Substitutions in a nanobody against YfiB

The target is the OmpA-like domain of the outer-membrane lipoprotein YfiB from Pseudomonas aeruginosa.

Target sequence: EGWEFGMSSKVLFGNNLDRLNPDSRNTLTKIARALLAVDIDKVRLEGHTDNYGDEGYNQKLSERRAESVAAVFREAGMPAANIEVRGLGMSKPVADNKTRAGRSENRRVAIIVPAE

Starting nanobody, numbered sequentially along the chain: EVQLVESGGGVVQPGGSLRLSCAASGFTFSSYKMYWYRQAAGIERELIASISKFGRTDYVDSVKGRFTISRDNSENTMYLQMNSLRAEDTGLYYCAKVRLRGRVSGPDLNFLTLVWGQGTLVTVSS

Predicted structure:
Amino acid sequence: EGWEFGMSSKVLFGNNLDRLNPDSRNTLTKIARALLAVDIDKVRLEGHTDNYGDEGYNQKLSERRAESVAAVFREAGMPAANIEVRGLGMSKPVADNKTRAGRSENRRVAIIVPAE
Amino acid sequence: EVQLVESGGGVVQPGGSLRLSCAASGFTFSSYKMYWYRQAAGIERELIASISKFGRTDYVDSVKGRFTISRDNSENTMYLQMNSLRAEDTGLYYCAKVRLRGRVSGPDLNFLTLVWGQGTLVTVSS
């Protein structure tokens, strides 16, 4: 699947549904520029939620969140055709949804560089 | 497994020429920016040239006009043509590519590292 760099939804959006806070936008711009500087210009962005709430709603929210990150990458100069956006909702947990800490880890956007 | 194998080093007189090769495997060579570094005894490795996946080149001032980096994507090989060699060019020459460190949390921008070959020795002496 390649290398993964994940950021929590709380860090990225705070209390917003899908609007990035200014600090996270700046961090994402720096990440995109660092990748481009070494000729890495293709990424997959995956949105993820915990298992609380409606599955369909979580699917749409995760997609919108990944798209917000994609917009920053496009503005930094990454070609739009090279940015794959996926909303995965609650389907791919990385931590235990039964705990608050685990749910917090599941609420994230992953930046994935495809395997070499 | 990513592998980079340098070759073409040797002993040469000042003013002479050498051509180094870097054979690459284990990754999609044509998709990556590639680098040449060198290391003189007692000094840290220094970047000397780079070539983008689109063929754009960059050089440090000390080698501009004397060294030419090139790549052949069909052979997964990068080259360094070194002309007008000087004693200060003596050292181990390494090719390198970027490697992403595994999972990185937070705003840590140290997610990039370099993968190196074992180097090829260039000695410029009279």

All structures and binding outcomes here are computed predictions, with no experimental measurements behind them.

1. Problem: Does G102M in CDR3 improve the starting nanobody, our first reference? Solution: No, predicted binding worsens. Binder G102 only grazes target W3 and E4, and with methionine the complex cannot be modelled reliably. The loop may need glycine's small size or flexibility. The reference changes only when a candidate beats it.

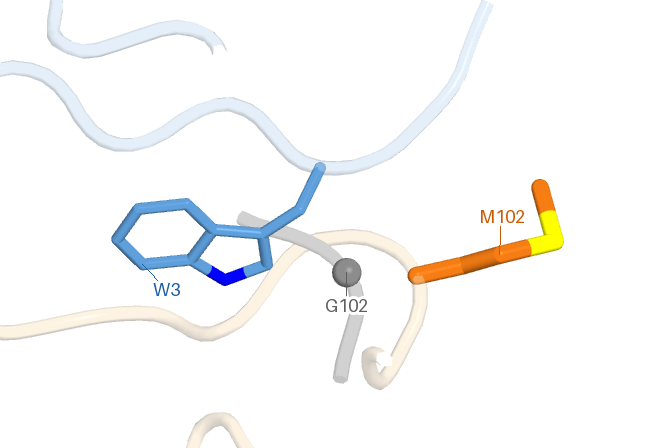
G102M beside target W3, with the old side chain gray, the new one orange and target residues blue. Throughout, dashed lines are the polar contacts of just the one model drawn; some don't hold up in repeat predictions, and the text doesn't count them.

2. Problem: Is G106S in CDR3 cause for concern? Solution: Mildly, as binding is predicted to worsen slightly. Glycine brushes target F5 and G6, whereas serine rests against target V11. Binder R103 also loses its salt bridge to target E4 amid other contact changes, suggesting that the loop settles differently.

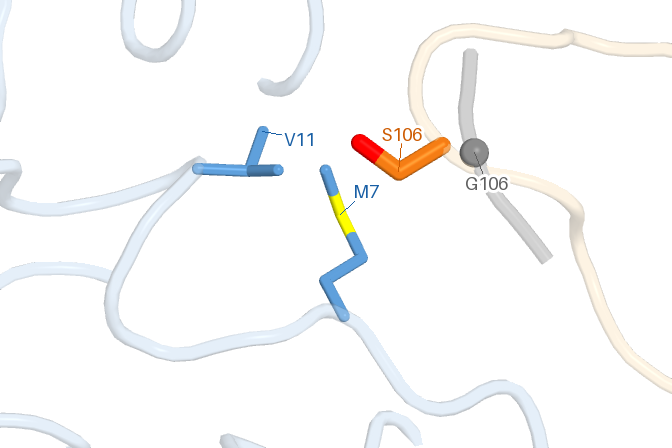
G106S with target M7 and V11.

3. Problem: Briefly, what does L109F do to binding? Solution: Essentially nothing, by prediction. This CDR3 leucine lies against target helix residues K30 and I31, while phenylalanine reaches target F5, T27 and I31. Binder F111 and L112 lose some helix contact, perhaps offsetting the ring's wider reach.

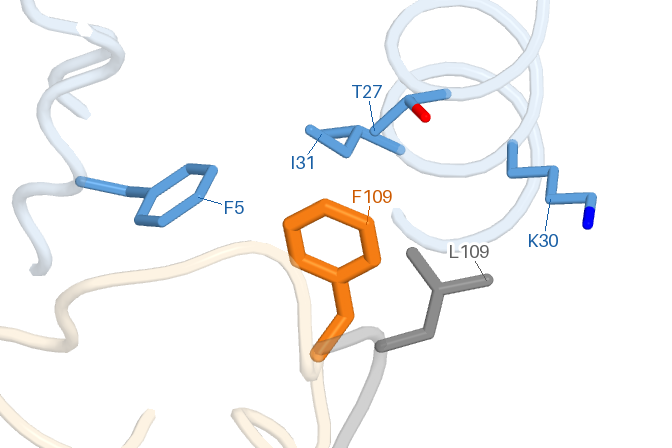
L109F among target F5, T27, K30 and I31.

4. Problem: In which direction does K53R in CDR2 push binding? Solution: Nowhere; the prediction stays about level. Arginine loses a hydrogen bond to the backbone of target D39, but keeps lysine's other D39 contacts and its salt bridge to target D41. Either long, positive side chain seems to suit this acidic loop.

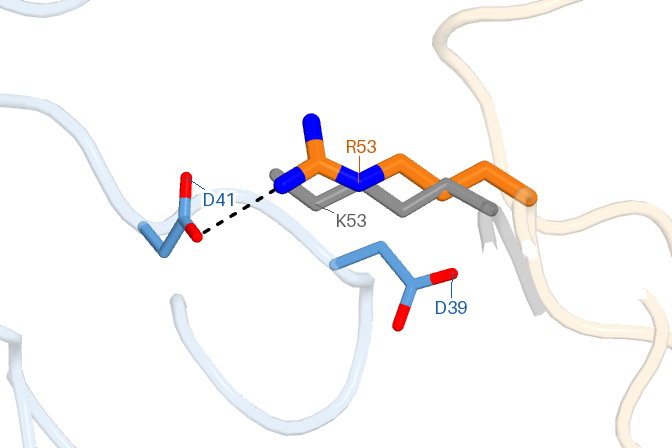
K53R with target D39 and D41.

5. Problem: Does V104Y in CDR3 make a better binder? Solution: No, it is predicted to be much the same. Valine and tyrosine both sit against target F5, so the larger ring finds no new partner. Binder R103 loses its salt bridge to target E4.

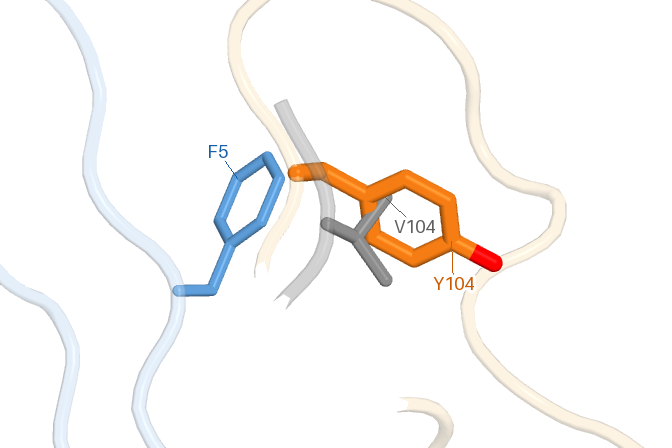
V104Y beside target F5.

6. Problem: Is V104L cause for concern? Solution: No, it is expected to enhance binding, and this candidate becomes the reference. Valine contacts target F5, but leucine has no consistent partner in this model, and binder R103 again loses its bridge to target E4. These contacts do not explain the gain.

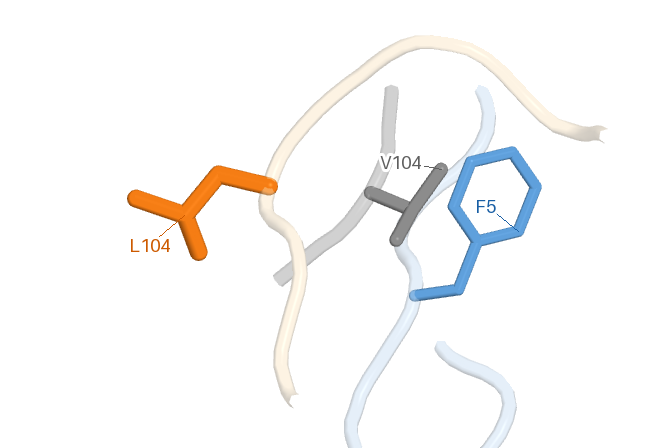
V104L beside target F5.

7. Problem: Briefly, what does G102M + L112I in CDR3 do? Solution: It impairs predicted binding. Methionine, like glycine, only skims target W3, and isoleucine keeps leucine's contacts with target A34 and V38. The earlier result for G102M makes it the likelier cause, though L112I is not tested alone.

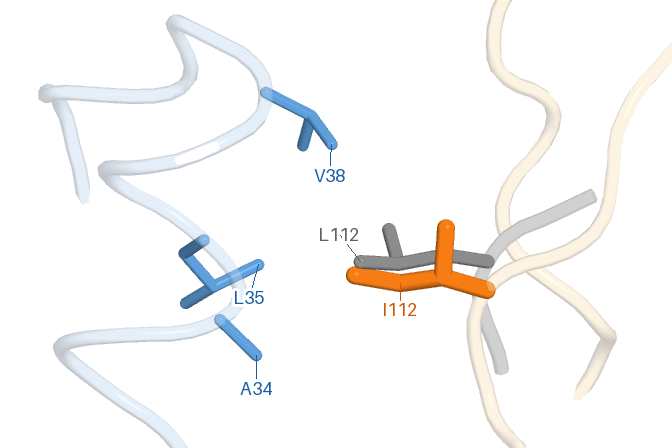
L112I with target A34, L35 and V38.

8. Problem: Which way does G102L push binding? Solution: Downward, by prediction. Glycine's light contact with target W3 gives way to a complex with no dependable arrangement. As with methionine, a bulky side chain seems ill suited to this point in CDR3.

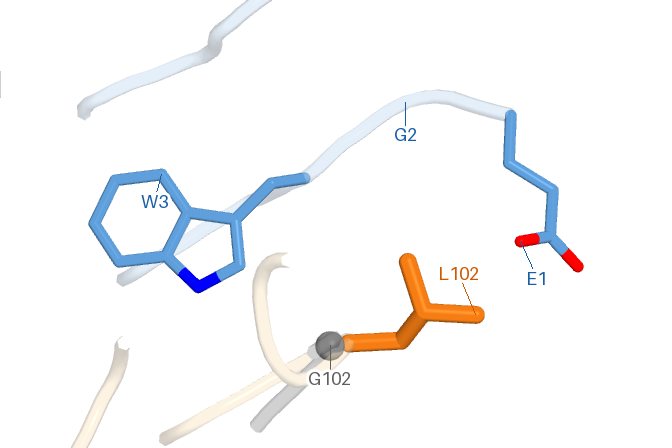
G102L with target E1, G2 and W3.

9. Problem: Does F27A in CDR1 make a better binder? Solution: No, a worse one is predicted. The phenylalanine ring leans on target E116, and alanine loses that contact, although binder T28 picks it up. Removing the ring may also deprive CDR1 of internal support.

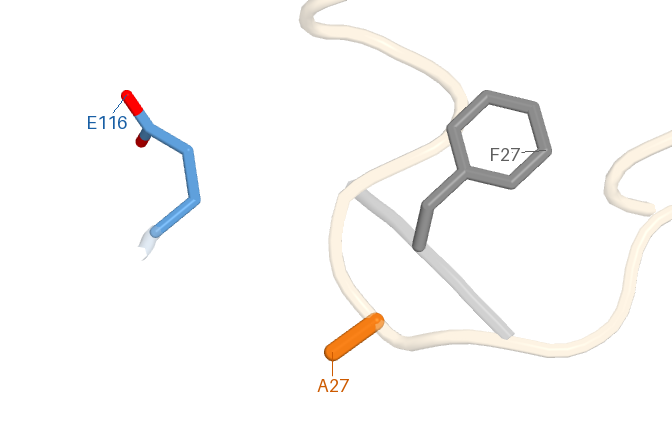
F27A near target E116.

10. Problem: Should P107F in CDR3 worry us? Solution: Yes, binding is predicted to worsen. Proline sits against target T27, whereas phenylalanine finds no lasting contact, and binder K53 loses its packing against target D39. A large hydrophobic ring apparently has nowhere useful to go here.

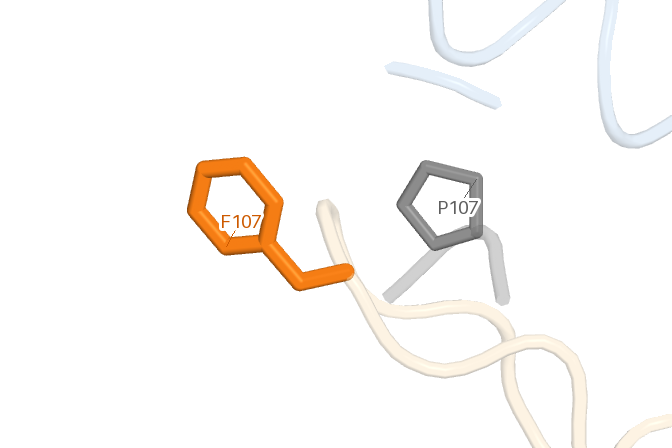
P107F, with the old binder overlaid on the new pose.

11. Problem: In short, how does R103Y in CDR3 affect binding? Solution: No clear effect is predicted. In this reference, arginine only brushes target E4 and F5, and tyrosine has no stable partner. This side chain probably contributes little.

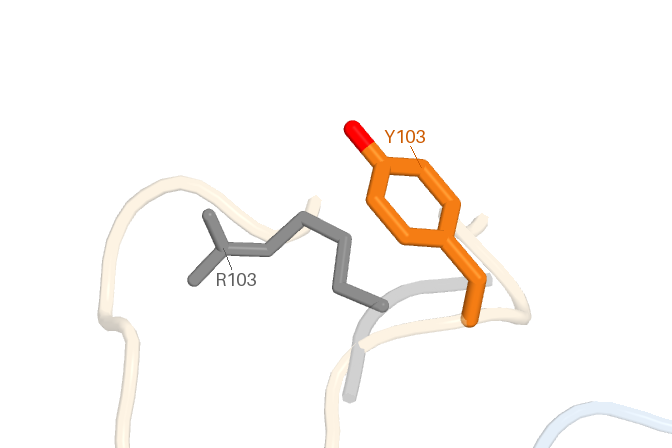
Close-up of R103Y in the binder.

12. Problem: In which direction does K53V + V98I push binding? Solution: Steeply downward, by prediction. In the reference, binder K53 engages target D39 and D41, while V98 in CDR3 meets target V38. The candidate cannot be placed reliably. Losing the positive charge is a plausible cause, but the pair does not separate the substitutions.

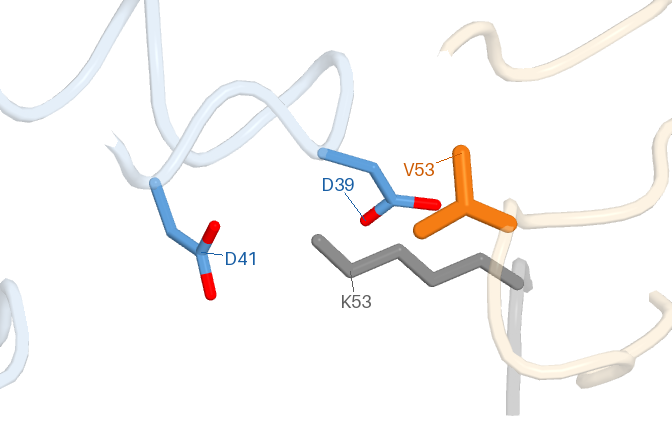
K53V with target D39 and D41.

13. Problem: Does Y32E in CDR1 make a better binder? Solution: No, a worse one in the model. Tyrosine lies against target E116 and hydrogen-bonds to it, while glutamate holds no steady contact. The nanobody shifts, and its K53 loses contacts with target D39. Repulsion between the two glutamates may be responsible.

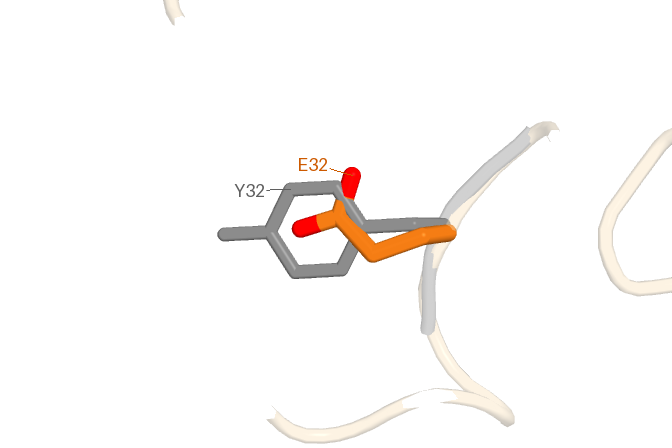
Y32E, with the old binder overlaid on the new pose.

14. Problem: Should K53T worry us? Solution: Yes, binding is predicted to worsen greatly. Lysine's contacts with target D39 and D41 give way to an uncertain binding mode. Threonine is short and neutral, so it cannot form the salt bridge. Since arginine is tolerated, reach and positive charge appear to be what matter.

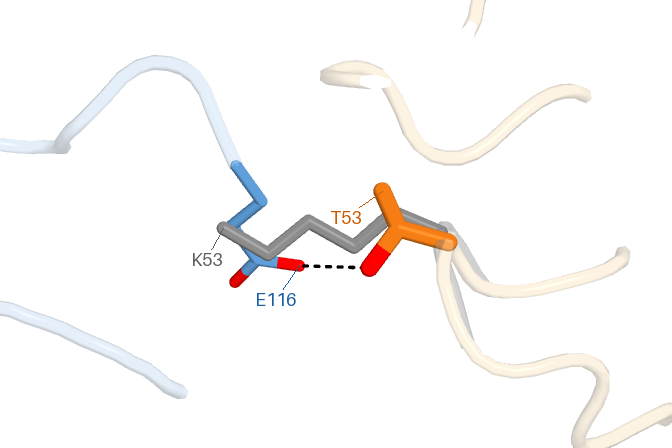
K53T and target E116, with the old binder overlaid on the new pose.

15. Problem: Briefly, what does S52R + V98I do? Solution: It severely impairs predicted binding. Binder S52 in CDR2 grazes target D39 and binder V98 contacts target V38, but the candidate yields no trustworthy complex. Either larger residue might crowd the interface, and neither is tested alone.

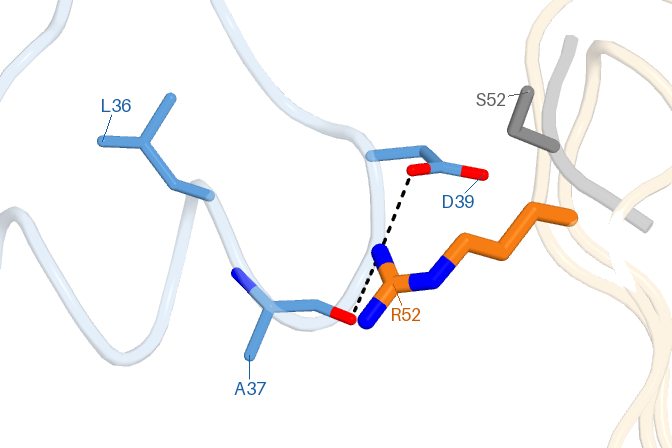
S52R with target L36, A37 and D39.

16. Problem: Which way does Y32N push binding? Solution: Upward, by prediction, and this candidate becomes the reference. Asparagine gives up tyrosine's packing but keeps a hydrogen bond to target E116, and binder L100 gains contact with target L35. A compact, neutral donor may suit E116 better than a bulky ring or a like charge.

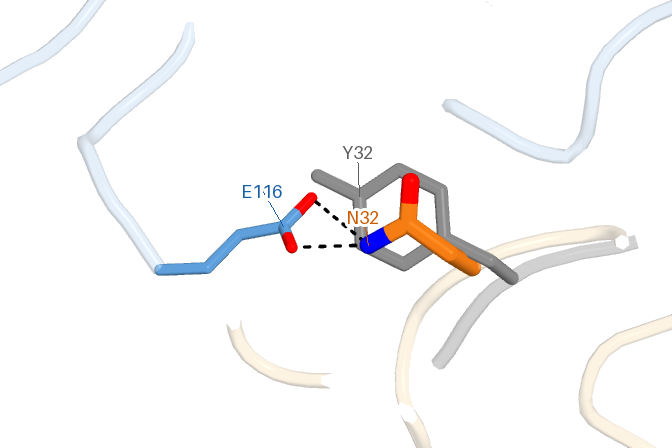
Y32N beside target E116.

17. Problem: Does S31N + P107E make a better binder? Solution: Yes, a slightly better one is predicted, and both substitutions join the reference. In CDR1, serine skims target D39 and E116, and asparagine only D39. In CDR3, proline has no consistent partner in the preceding reference, while glutamate brushes target F5. These faint contacts neither explain the gain nor assign it to one substitution.

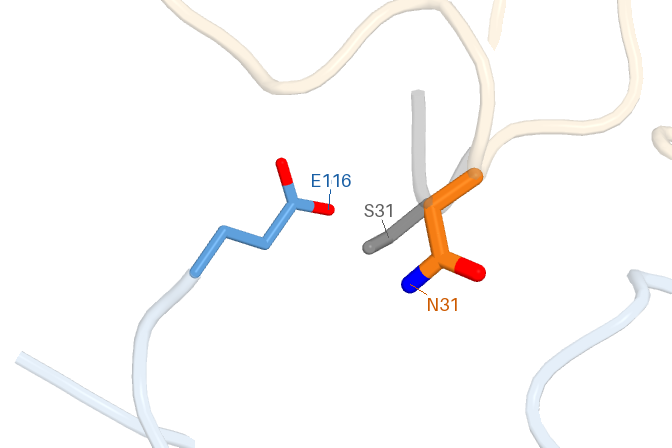
S31N near target E116.

18. Problem: Is K97R in CDR3 cause for concern? Solution: A little, since predicted binding slips slightly. Both side chains make only marginal contact with target E116, and binder L109 gains contacts with target F5 and T27. The small loss has no evident explanation in the contacts.

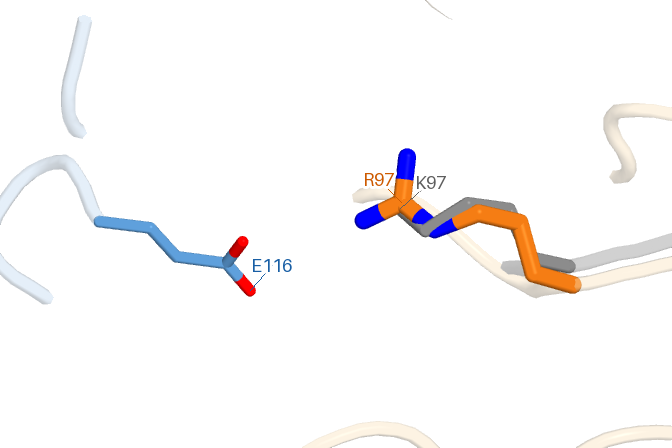
K97R near target E116.

19. Problem: In short, how does G102I + F111I in CDR3 affect binding? Solution: It is predicted to impair it greatly. In the reference, the backbone of binder G102 hydrogen-bonds to target W3, and binder F111 nestles among target W3, I31, A34 and L35. The candidate has no reliable placement. Added bulk at 102 and loss of the ring may both contribute, in unknown shares.

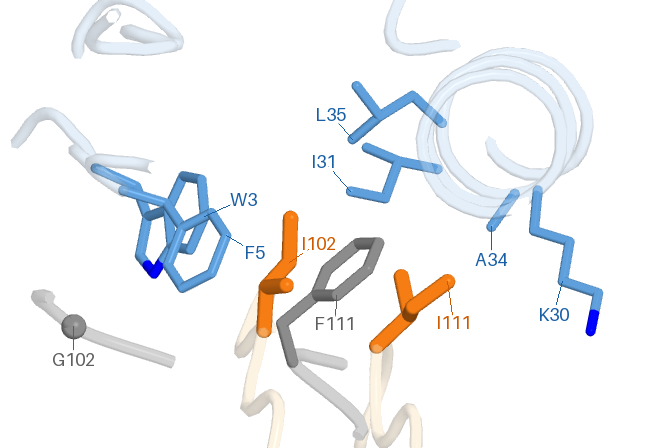
G102I + F111I with target W3, F5, K30, I31, A34 and L35.

The best design overall carries S31N + Y32N + V104L + P107E. It is predicted to bind far better than the starting nanobody, with moderate confidence in its modelled interface.

Final sequence: EVQLVESGGGVVQPGGSLRLSCAASGFTFSNNKMYWYRQAAGIERELIASISKFGRTDYVDSVKGRFTISRDNSENTMYLQMNSLRAEDTGLYYCAKVRLRGRLSGEDLNFLTLVWGQGTLVTVSS

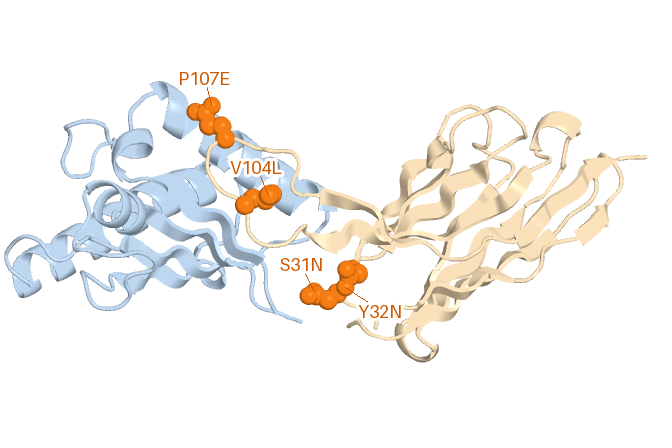
The final complex, with the target pale blue, the binder pale orange and side chains that differ from the start as orange spheres.

The predictions favor a hydrophobic CDR3 covering the target's nonpolar strand and helix surface. Binder L100 meets target W3, L35, I40 and V113, and binder F111 lies among target W3, I31, A34 and L35. Binder L109 covers target I31, while binder V98 and L112 cover target V38. The backbone of binder R101, G102, L104 and G106 hydrogen-bonds along the target strand from W3 to G6. Leucine is the best residue tried at 104, and it rests against target F5 in the final model.

At the target's acidic loops, the predictions favor lysine or arginine at binder position 53, facing target D39 and D41, and asparagine at 32, facing target E116. Binder K33, never varied, adds a hydrogen bond to the backbone of target A37. In the binder, they disfavor bulk at 102, a short neutral residue at 53, glutamate at 32, alanine at 27 and phenylalanine at 107. They also caution against V98I, S52R and F111I, though these appear only in pairs.